# Reading a Minibinder's Interface, One Question at a Time

The target is the Ancillary SecYEG translocon subunit/Cell division coordinator CpoB TPR domain-containing protein from unclassified Deltaproteobacteria.

Target sequence: MTRAALQLLIALASLGFMSGCYEGPAPALLSDQTTEAAMAMAQSYHTQADIAVENNDLQSAANAMTELIEALERTSKRQDEVADLVMDASGRLSRILSEEGKLDEALEAVESGLERGGERSKTSLFAGYLWQSRGDILRQQGDDRGAVESHRAAIVIFKRLLDQKPSQKP

Starting binder sequence: MFELYAGYRALGFSIEETEEEIVEAMREALEELEEEFPGQPVTLEILLRRAEEIAKREIREMRR

This is the structural model for those sequences.
């Protein structure tokens, strides 16, 4: 009941917000709205990349992921979901760039994603995928030592995740 | 991997629950692969591919 009323308040505010009449529970609403907005934005950019790939337009697909990453960095606070979405988009960007043969740019995308992931880049499923991609790119570049180190980092993360017990609910 | 993530989130799973569900699909994939190919090492690529299949099936079944 309360959440349906909050959705209506957001819609009314966007239609004719004049001044001063809005006194709702903004903090909780903004937190939920921010998360939903990030997911909706990510869905839109991923769809743009899907269409571009279907049209064999890898440059537009890469641009869509770059724009998504930049938008996520501007529109949110350092929340775990935003970090995860950035790392996932960075991984897709690197795969698109690798398909274009732009291995140096692909590597930069992976490494930037790991940096932008913050604390999540140490433990999350998305970081495991990025380390695996880093290793694949480095091997293609002939850097076997860097490739092995990167794949080992991915294995460490995935083994930790597989060994963890499911989270306890409060 | 966005597709799996978005699928679970649309079903109402929290951020933490979504990651846990994907990891659980990885555990199920390991069990299936060990039964099908006893004693064979499992590459990360094979594991993740099988886990994706399991997770997609689960999401489809939960829709109705």
């Amino acid at each position: 009941m309360t959440r349906a009323a909050l959705q209506l308040l957001i819609a009314l505010a966007s239609l004719g917000f004049m001044s001063g009449c809005y006194e709702g529970p903004a903090p909780a609403l903004l937190s939920d709205q921010t998360t939903e907005a990030a997911m909706a934005m990510a869905q839109s950019y991923h769809t743009q990349a899907d269409i571009a790939v279907e049209n064999n337009d890898l440059q537009s697909a890469a641009n869509a992921m770059t724009e998504l990453i930049e938008a996520l960095e501007r529109t949110s606070k350092r929340q775990d979901e935003v970090a995860d979405l950035v790392m996932d988009a960075s991984g897709r960007l690197s795969r698109i760039l690798s398909e274009e043969g732009k291995l140096d740019e692909a590597l930069e995308a992976v490494e930037s994603g790991l940096e932008r992931g913050g604390e999540r880049s140490k433990t999350s499923l998305f970081a495991g995928y990025l380390w695996q991609s880093r290793g694949d790119i480095l091997r293609q570049q002939g850097d076997d030592r860097g490739a092995v180190e990167s794949h080992r980092a991915a294995i460490v993360i995935f083994k930790r995740l597989l060994d963890q017990k499911p989270s306890q609910k409060p | 991997m966005f597709e799996l993530y978005a699928g679970y989130r649309a079903l109402g799973f929290s951020i933490e629950e979504t990651e846990e569900e994907i990891v659980e699909a990885m555990r199920e994939a390991l069990e299936e692969l060990e039964e099908e190919f006893p004693g064979q090492p499992v590459t990360l690529e094979i594991l993740l591919r099988r886990a994706e299949e399991i997770a997609k099936r689960e999401i489809r079944e939960m829709r109705r």

Every structure and every binding effect described here is computed, not measured.

## Helix 2, from E81 to L162

Q: Is I15Y, at the start of the binder's helix 2, a gain-of-affinity substitution?

A: No, predicted affinity is unchanged, and the best design so far stays as it was. I15 packs on the target's E81. Y15 reaches D80, E81 and D84, and hydrogen-bonds to D84 and R120, while the binder's E19 loses its packing on L125. Perhaps the new polar contacts only offset what is lost nearby.

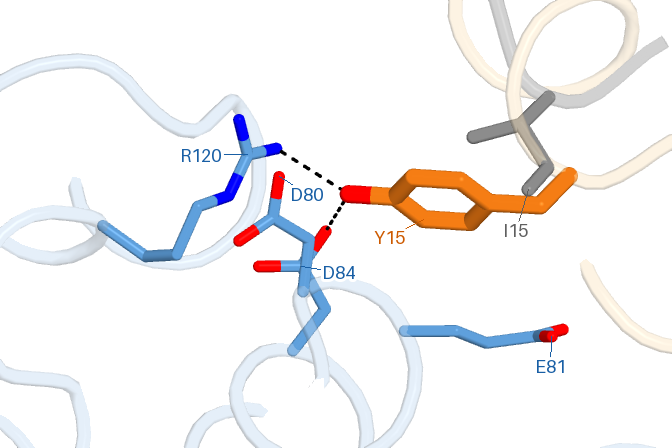
Close-up of I15Y, with the old side chain gray, the new one orange and target residues D80, E81, D84 and R120 blue. Throughout, dashed lines are the polar contacts of just the one model drawn; the text counts only contacts that most of the models share.

Q: I'd welcome your opinion on whether L30F, further along helix 2, pushes the affinity of the binder up or down.

A: Down, by prediction, so L30 stays. L30 packs on the target's L162, whereas F30 holds no steady contact with the target. The likely reason is size: the bulkier ring doesn't seem to fit where leucine does.

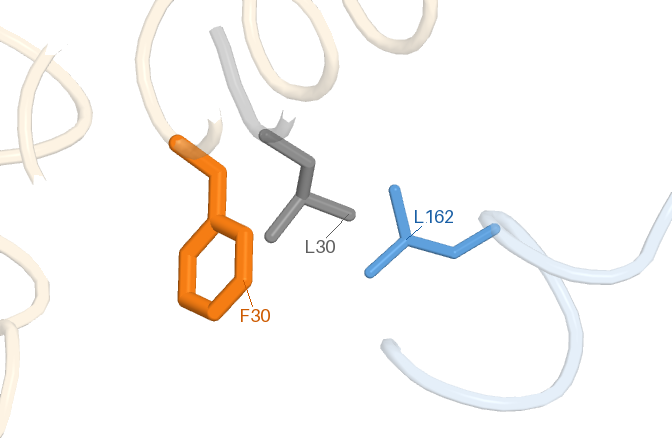
Close-up of L30F beside target residue L162.

Q: True or false: the R27Y variant, also on helix 2, would outperform the best design so far in binding the target.

A: False, it is predicted to underperform, and R27 is kept. The R27 side chain hydrogen-bonds to the target's backbone at L161, L162 and Q164. Y27 only grazes L162. Tyrosine probably can't replace the several hydrogen bonds that arginine makes here.

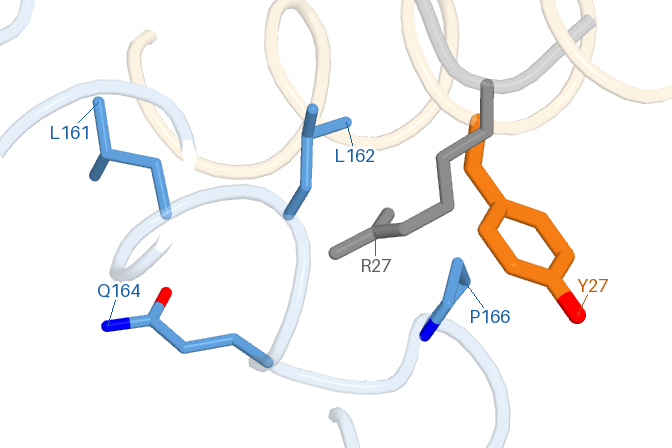
Close-up of R27Y with target residues L161, L162, Q164 and P166.

## Helix 1 and the residue before it

Q: Is Y5L+L44F, one substitution on helix 1 and one on helix 3, a gain-of-affinity mutant?

A: Yes, predicted affinity improves, and both substitutions are carried forward. Y5 packs on the target's M39, E81, L85 and F126 and hydrogen-bonds to E81; L5 keeps only F126. At position 44, packing moves from Q132 and F158 to I155 and F158. Around them, the binder's R9 trades a salt bridge with E81 for one with E36, and I15 now packs on D84 and F126 instead of E81. The contacts at position 5 are fewer, so they don't explain the gain, and the pair can't be separated.

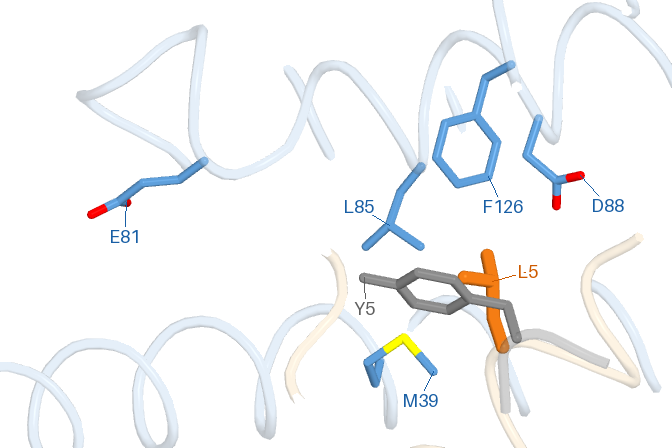
Close-up of Y5L with target residues M39, E81, L85, D88 and F126.

Q: I'd welcome your opinion on whether M1I+F2R, at the very start of the binder, pushes affinity up or down.

A: Down, the model predicts, and the best design so far is unchanged. F2 packs on the target's M39, A42, Q43, H46 and L85, and its backbone hydrogen-bonds to D88. R2 instead lies near R95, a like charge, and the whole pose shifts. I1 keeps Y129 but loses L125 and F126. Swapping a greasy ring for a positive charge plausibly hurts, though M1I may contribute.

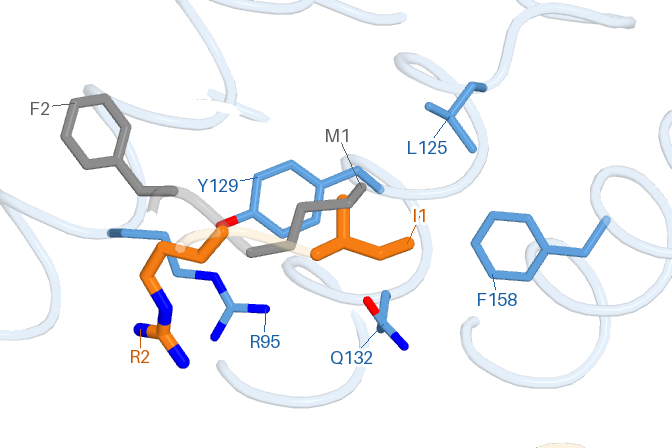
Close-up of M1I and F2R, the old binder laid onto the new pose, with target residues R95, L125, Y129, Q132 and F158.

## The acidic residues of helix 2

Q: True or false: the E19R+E20R mutant would outperform the best design so far in binding the target.

A: False, it is predicted to underperform by a wide margin, so both glutamates stay. E19 forms a salt bridge with the target's R120, hydrogen-bonds to the backbone of L125 and packs on L125. R19 instead sets positive charge beside R120, which probably repels it. E20 has only a slight contact with S167, and R20 has no steady one, so position 19 is the likelier culprit, though the pair doesn't prove it.

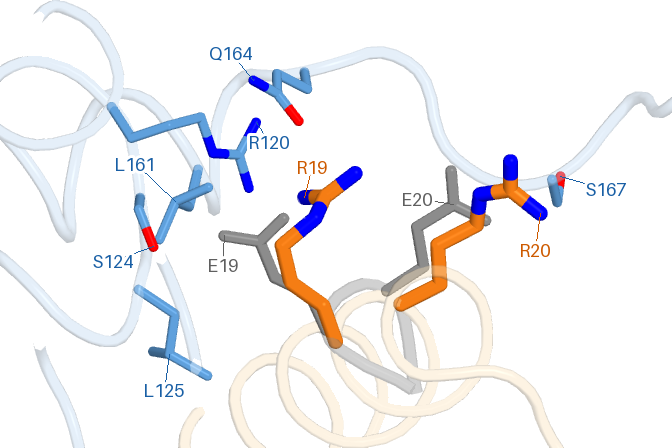
Close-up of E19R and E20R with target residues R120, S124, L125, L161, Q164 and S167.

## Around the target's M39, E81 and R120

Q: Is F2S+E19R, joining helix 1 and helix 2, a gain-of-affinity mutant?

A: No, it sharply reduces predicted affinity, and neither substitution is kept. The model doesn't settle on a reliable pose, so there are no new contacts to compare. What is at stake is F2's packing on the target's M39, A42, Q43, H46 and L85, and E19's salt bridge with R120. Serine is small and polar and arginine reverses the charge, so either could plausibly do damage.

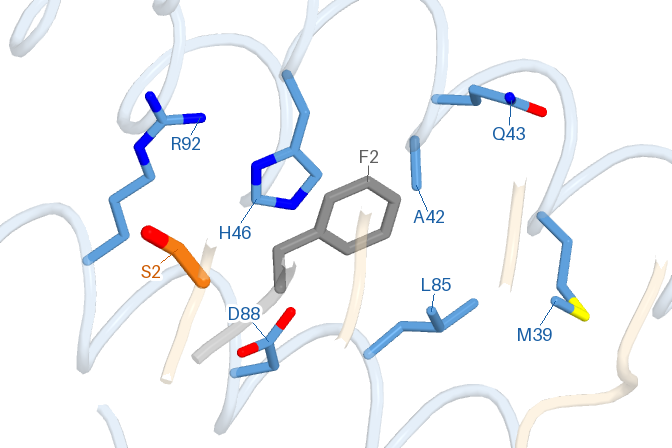
Close-up of F2S with target residues M39, A42, Q43, H46, L85, D88 and R92.

Q: I'd welcome your opinion on whether I15F, on helix 2, pushes the affinity of the binder up or down.

A: Up, by prediction, and F15 joins the best design so far. I15 packs on the target's D84, L85 and F126. F15 gives up F126 but packs on M39, E81, D84 and L85. This is a lone substitution, so the gain belongs to it, and a larger hydrophobic side chain reaching M39 is a reasonable explanation.

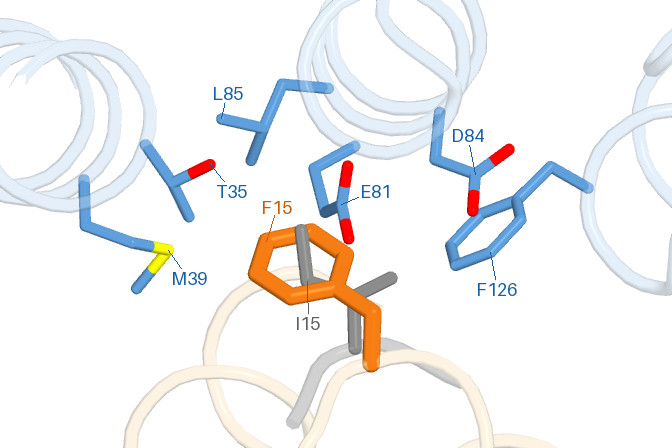
Close-up of I15F with target residues T35, M39, E81, D84, L85 and F126.

Q: True or false: the F2S+E21F mutant would outperform the best design so far in binding the target.

A: False, it is predicted to fall far short, and F2 and E21 remain. Again no dependable pose emerges. E21, on helix 2, has only a glancing contact with the target's K169, while F2 has broad packing to lose. The loss of that ring is the likelier cause, but E21F is not excluded.

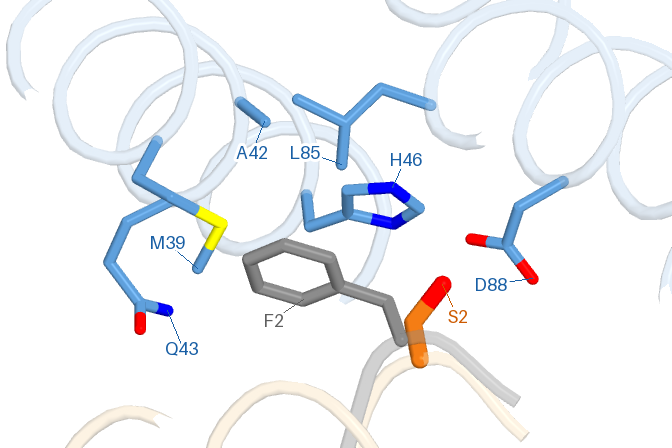
Close-up of F2S, laid onto the earlier design's pose, with target residues M39, A42, Q43, H46, L85 and D88.

Q: Is F15A+E52D, on helices 2 and 3, a gain-of-affinity mutant?

A: No, it reduces predicted affinity, so F15 and E52 are retained. A15 keeps E81 and adds D80, with a backbone hydrogen bond to E81, but loses the target's M39, D84 and L85. D52 loses the hydrogen bond that E52 makes to Y129. Both a smaller side chain at 15 and a shorter acid at 52 could cost binding, and the pair leaves their shares open.

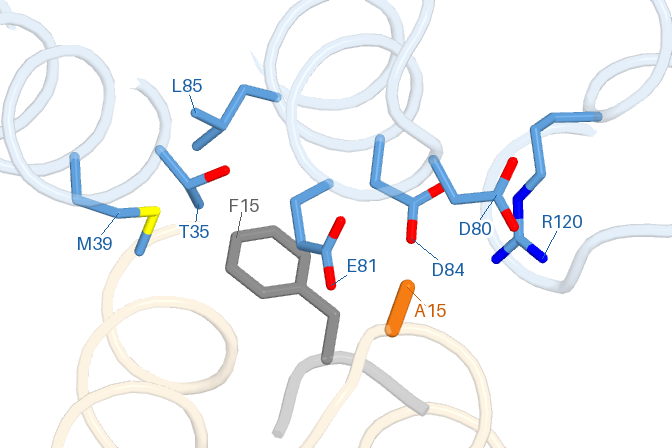
Close-up of F15A with target residues T35, M39, D80, E81, D84, L85 and R120.

## Helix 3 and the helix 2 residues near L125 and F158

Q: I'd welcome your opinion on whether R63K, near the end of helix 3, pushes affinity up or down.

A: Neither direction, it seems, in the prediction, and R63 stays. Neither side chain steadily touches the target, and both are positively charged, so a tie is unsurprising. The binder's M1 gains a backbone hydrogen bond to D88, with no visible benefit.

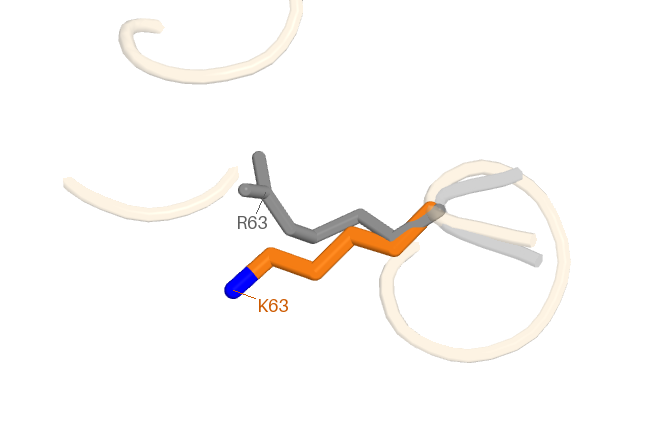
Close-up of R63K, with no target residue close enough to be drawn.

Q: True or false: the E19Q+I22M mutant, with both substitutions on helix 2, would outperform the best design so far.

A: False, it is predicted to do far worse, and both original residues stay. Q19 still hydrogen-bonds to the target's R120, but the salt bridge is gone, as are both contacts with L125. M22 packs on L125 just as I22 does. Losing the negative charge opposite R120 is the likelier reason, though I22M remains a possible contributor.

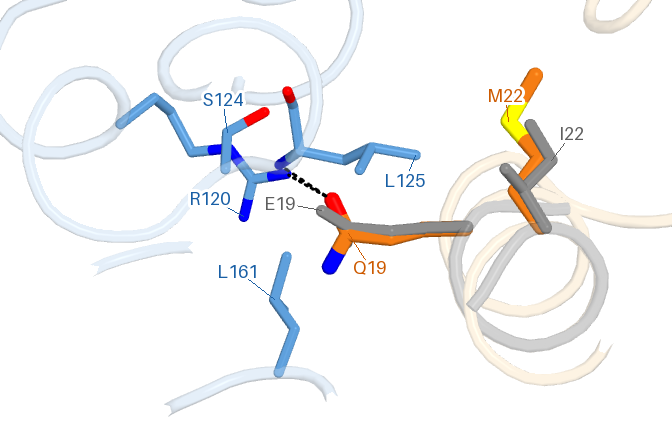
Close-up of E19Q and I22M with target residues R120, S124, L125 and L161.

Q: Is M26Y+L48F, which places rings on helices 2 and 3, a gain-of-affinity mutant?

A: No, it reduces predicted affinity, and the best design so far is untouched. Y26 keeps the target's F158, gains L125 and Y129 with a hydrogen bond to Y129, and loses L162. F48 packs on Y129 and F158, exactly as L48 does. These contacts don't explain the drop.

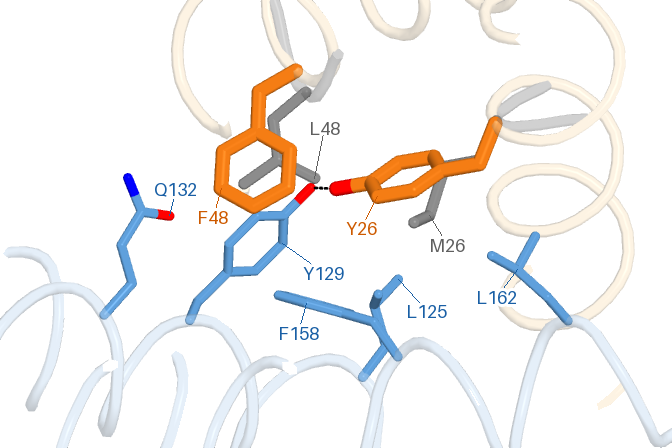
Close-up of M26Y and L48F with target residues L125, Y129, Q132, F158 and L162.

Q: I'd welcome your opinion on whether T18I+F44L, on helices 2 and 3, pushes affinity up or down.

A: Up, according to the prediction, and both substitutions are carried forward. Position 18 has no steady target contact before or after. F44 packs on the target's F158; L44, the starting residue restored, packs on F158 and Q132. M1 also gains packing on D88. The changes in contact are small, and nothing shows which substitution matters.

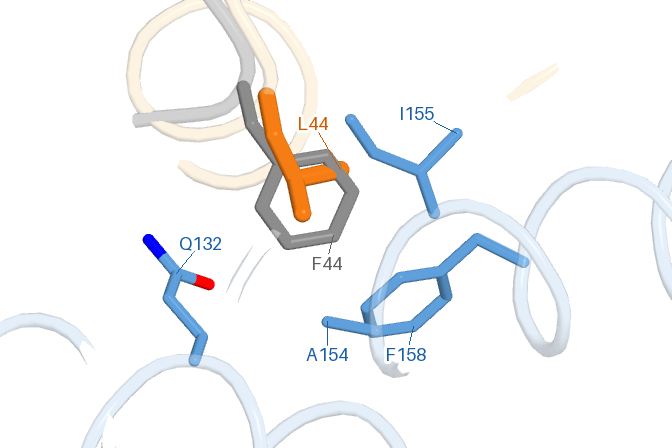
Close-up of F44L with target residues Q132, A154, I155 and F158.

## Back to the target's M39, D84 and F126

Q: True or false: the M1L+F15Y mutant would outperform the best design so far in binding the target.

A: False, it is predicted to underperform badly, so M1 and F15 stay. F15 now packs on the target's T35, M39, E81, D84 and L85. Y15 keeps only E81 and D84, adding a hydrogen bond to D84. L1 holds L125, F126 and Y129, and exchanges packing on D88 for a backbone hydrogen bond. Lost hydrophobic packing at 15 is a plausible cause, with M1L's share unknown.

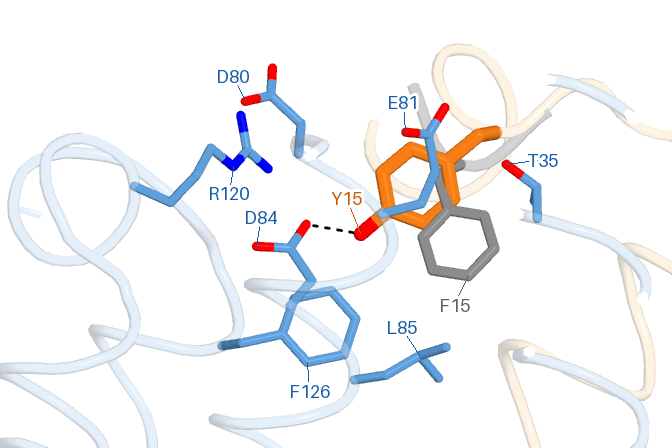
Close-up of F15Y with target residues T35, D80, E81, D84, L85, R120 and F126.

Q: Is L5Y+F15D, on helices 1 and 2, a gain-of-affinity mutant?

A: No, it greatly reduces predicted affinity, and neither substitution is kept. Y5 still packs on the target's F126, as L5 does, but D15 has no steady contact and the pose shifts. A negative charge is a poor match for a site lined by E81 and D84, which probably accounts for much of the loss.

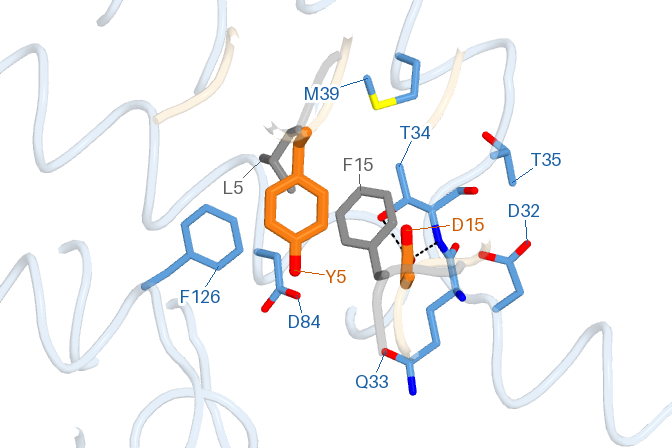
Close-up of L5Y and F15D with target residues D32, Q33, T34, T35, M39, D84 and F126.

Q: I'd welcome your opinion on whether L5R+L48A, on helices 1 and 3, pushes affinity up or down.

A: Down, and steeply, by prediction, so L5 and L48 stay. R5 touches more of the target than L5 does, adding M39, D84 and L85 to F126, yet that brings no benefit. A48 keeps Y129 but loses F158, as a smaller side chain might. The pair doesn't reveal which change costs more.

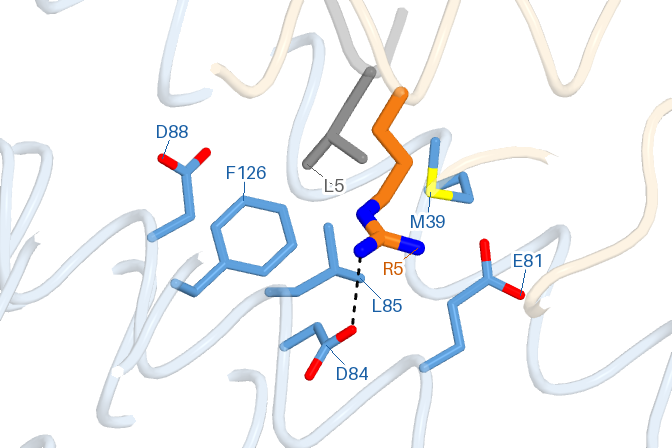
Close-up of L5R with target residues M39, E81, D84, L85, D88 and F126.

The overall best is therefore the T18I+F44L mutant. Compared with the start it carries Y5L, I15F and T18I, with L44 restored, and its predicted improvement is large.

Final binder sequence: MFELLAGYRALGFSFEEIEEEIVEAMREALEELEEEFPGQPVTLEILLRRAEEIAKREIREMRR

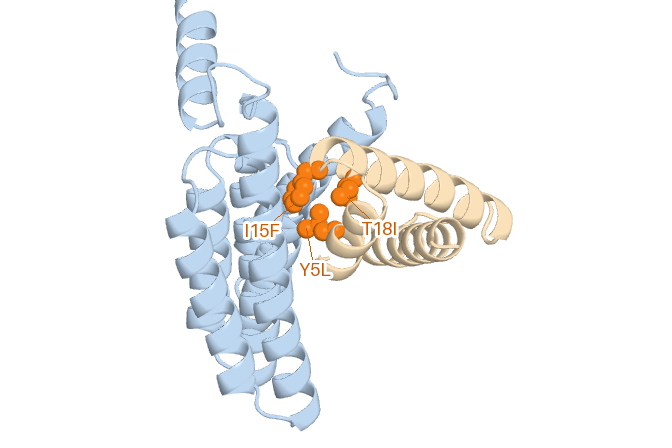
The whole final complex, target pale blue and binder pale orange, with side chains that differ from the start as orange spheres.

## What this target wants from a binder

The predictions favor a large hydrophobic side chain at position 2, against the target's M39, A42, Q43, H46 and L85; serine and arginine both fare poorly there, though always alongside another substitution. Position 15 favors phenylalanine, which beats isoleucine on its own. Tyrosine only ties with isoleucine, and alanine, tyrosine and aspartate all appear in mutants that lose to phenylalanine.

Position 19 favors glutamate facing R120. Arginine and even the neutral glutamine accompany large predicted losses, always in pairs. R27 is worth keeping for its hydrogen bonds to the target's backbone, and L30 for its fit against L162; single substitutions support both.

Other lessons are looser. Leucine at position 5 belongs to the best design, but only paired mutants test it. Position 44 accepts leucine or phenylalanine without a clear verdict, and L48 and E52 look useful without being isolated. Above all, the predictions advise against positive charge near R120, negative charge near E81 and D84, and judging a substitution by its number of contacts alone.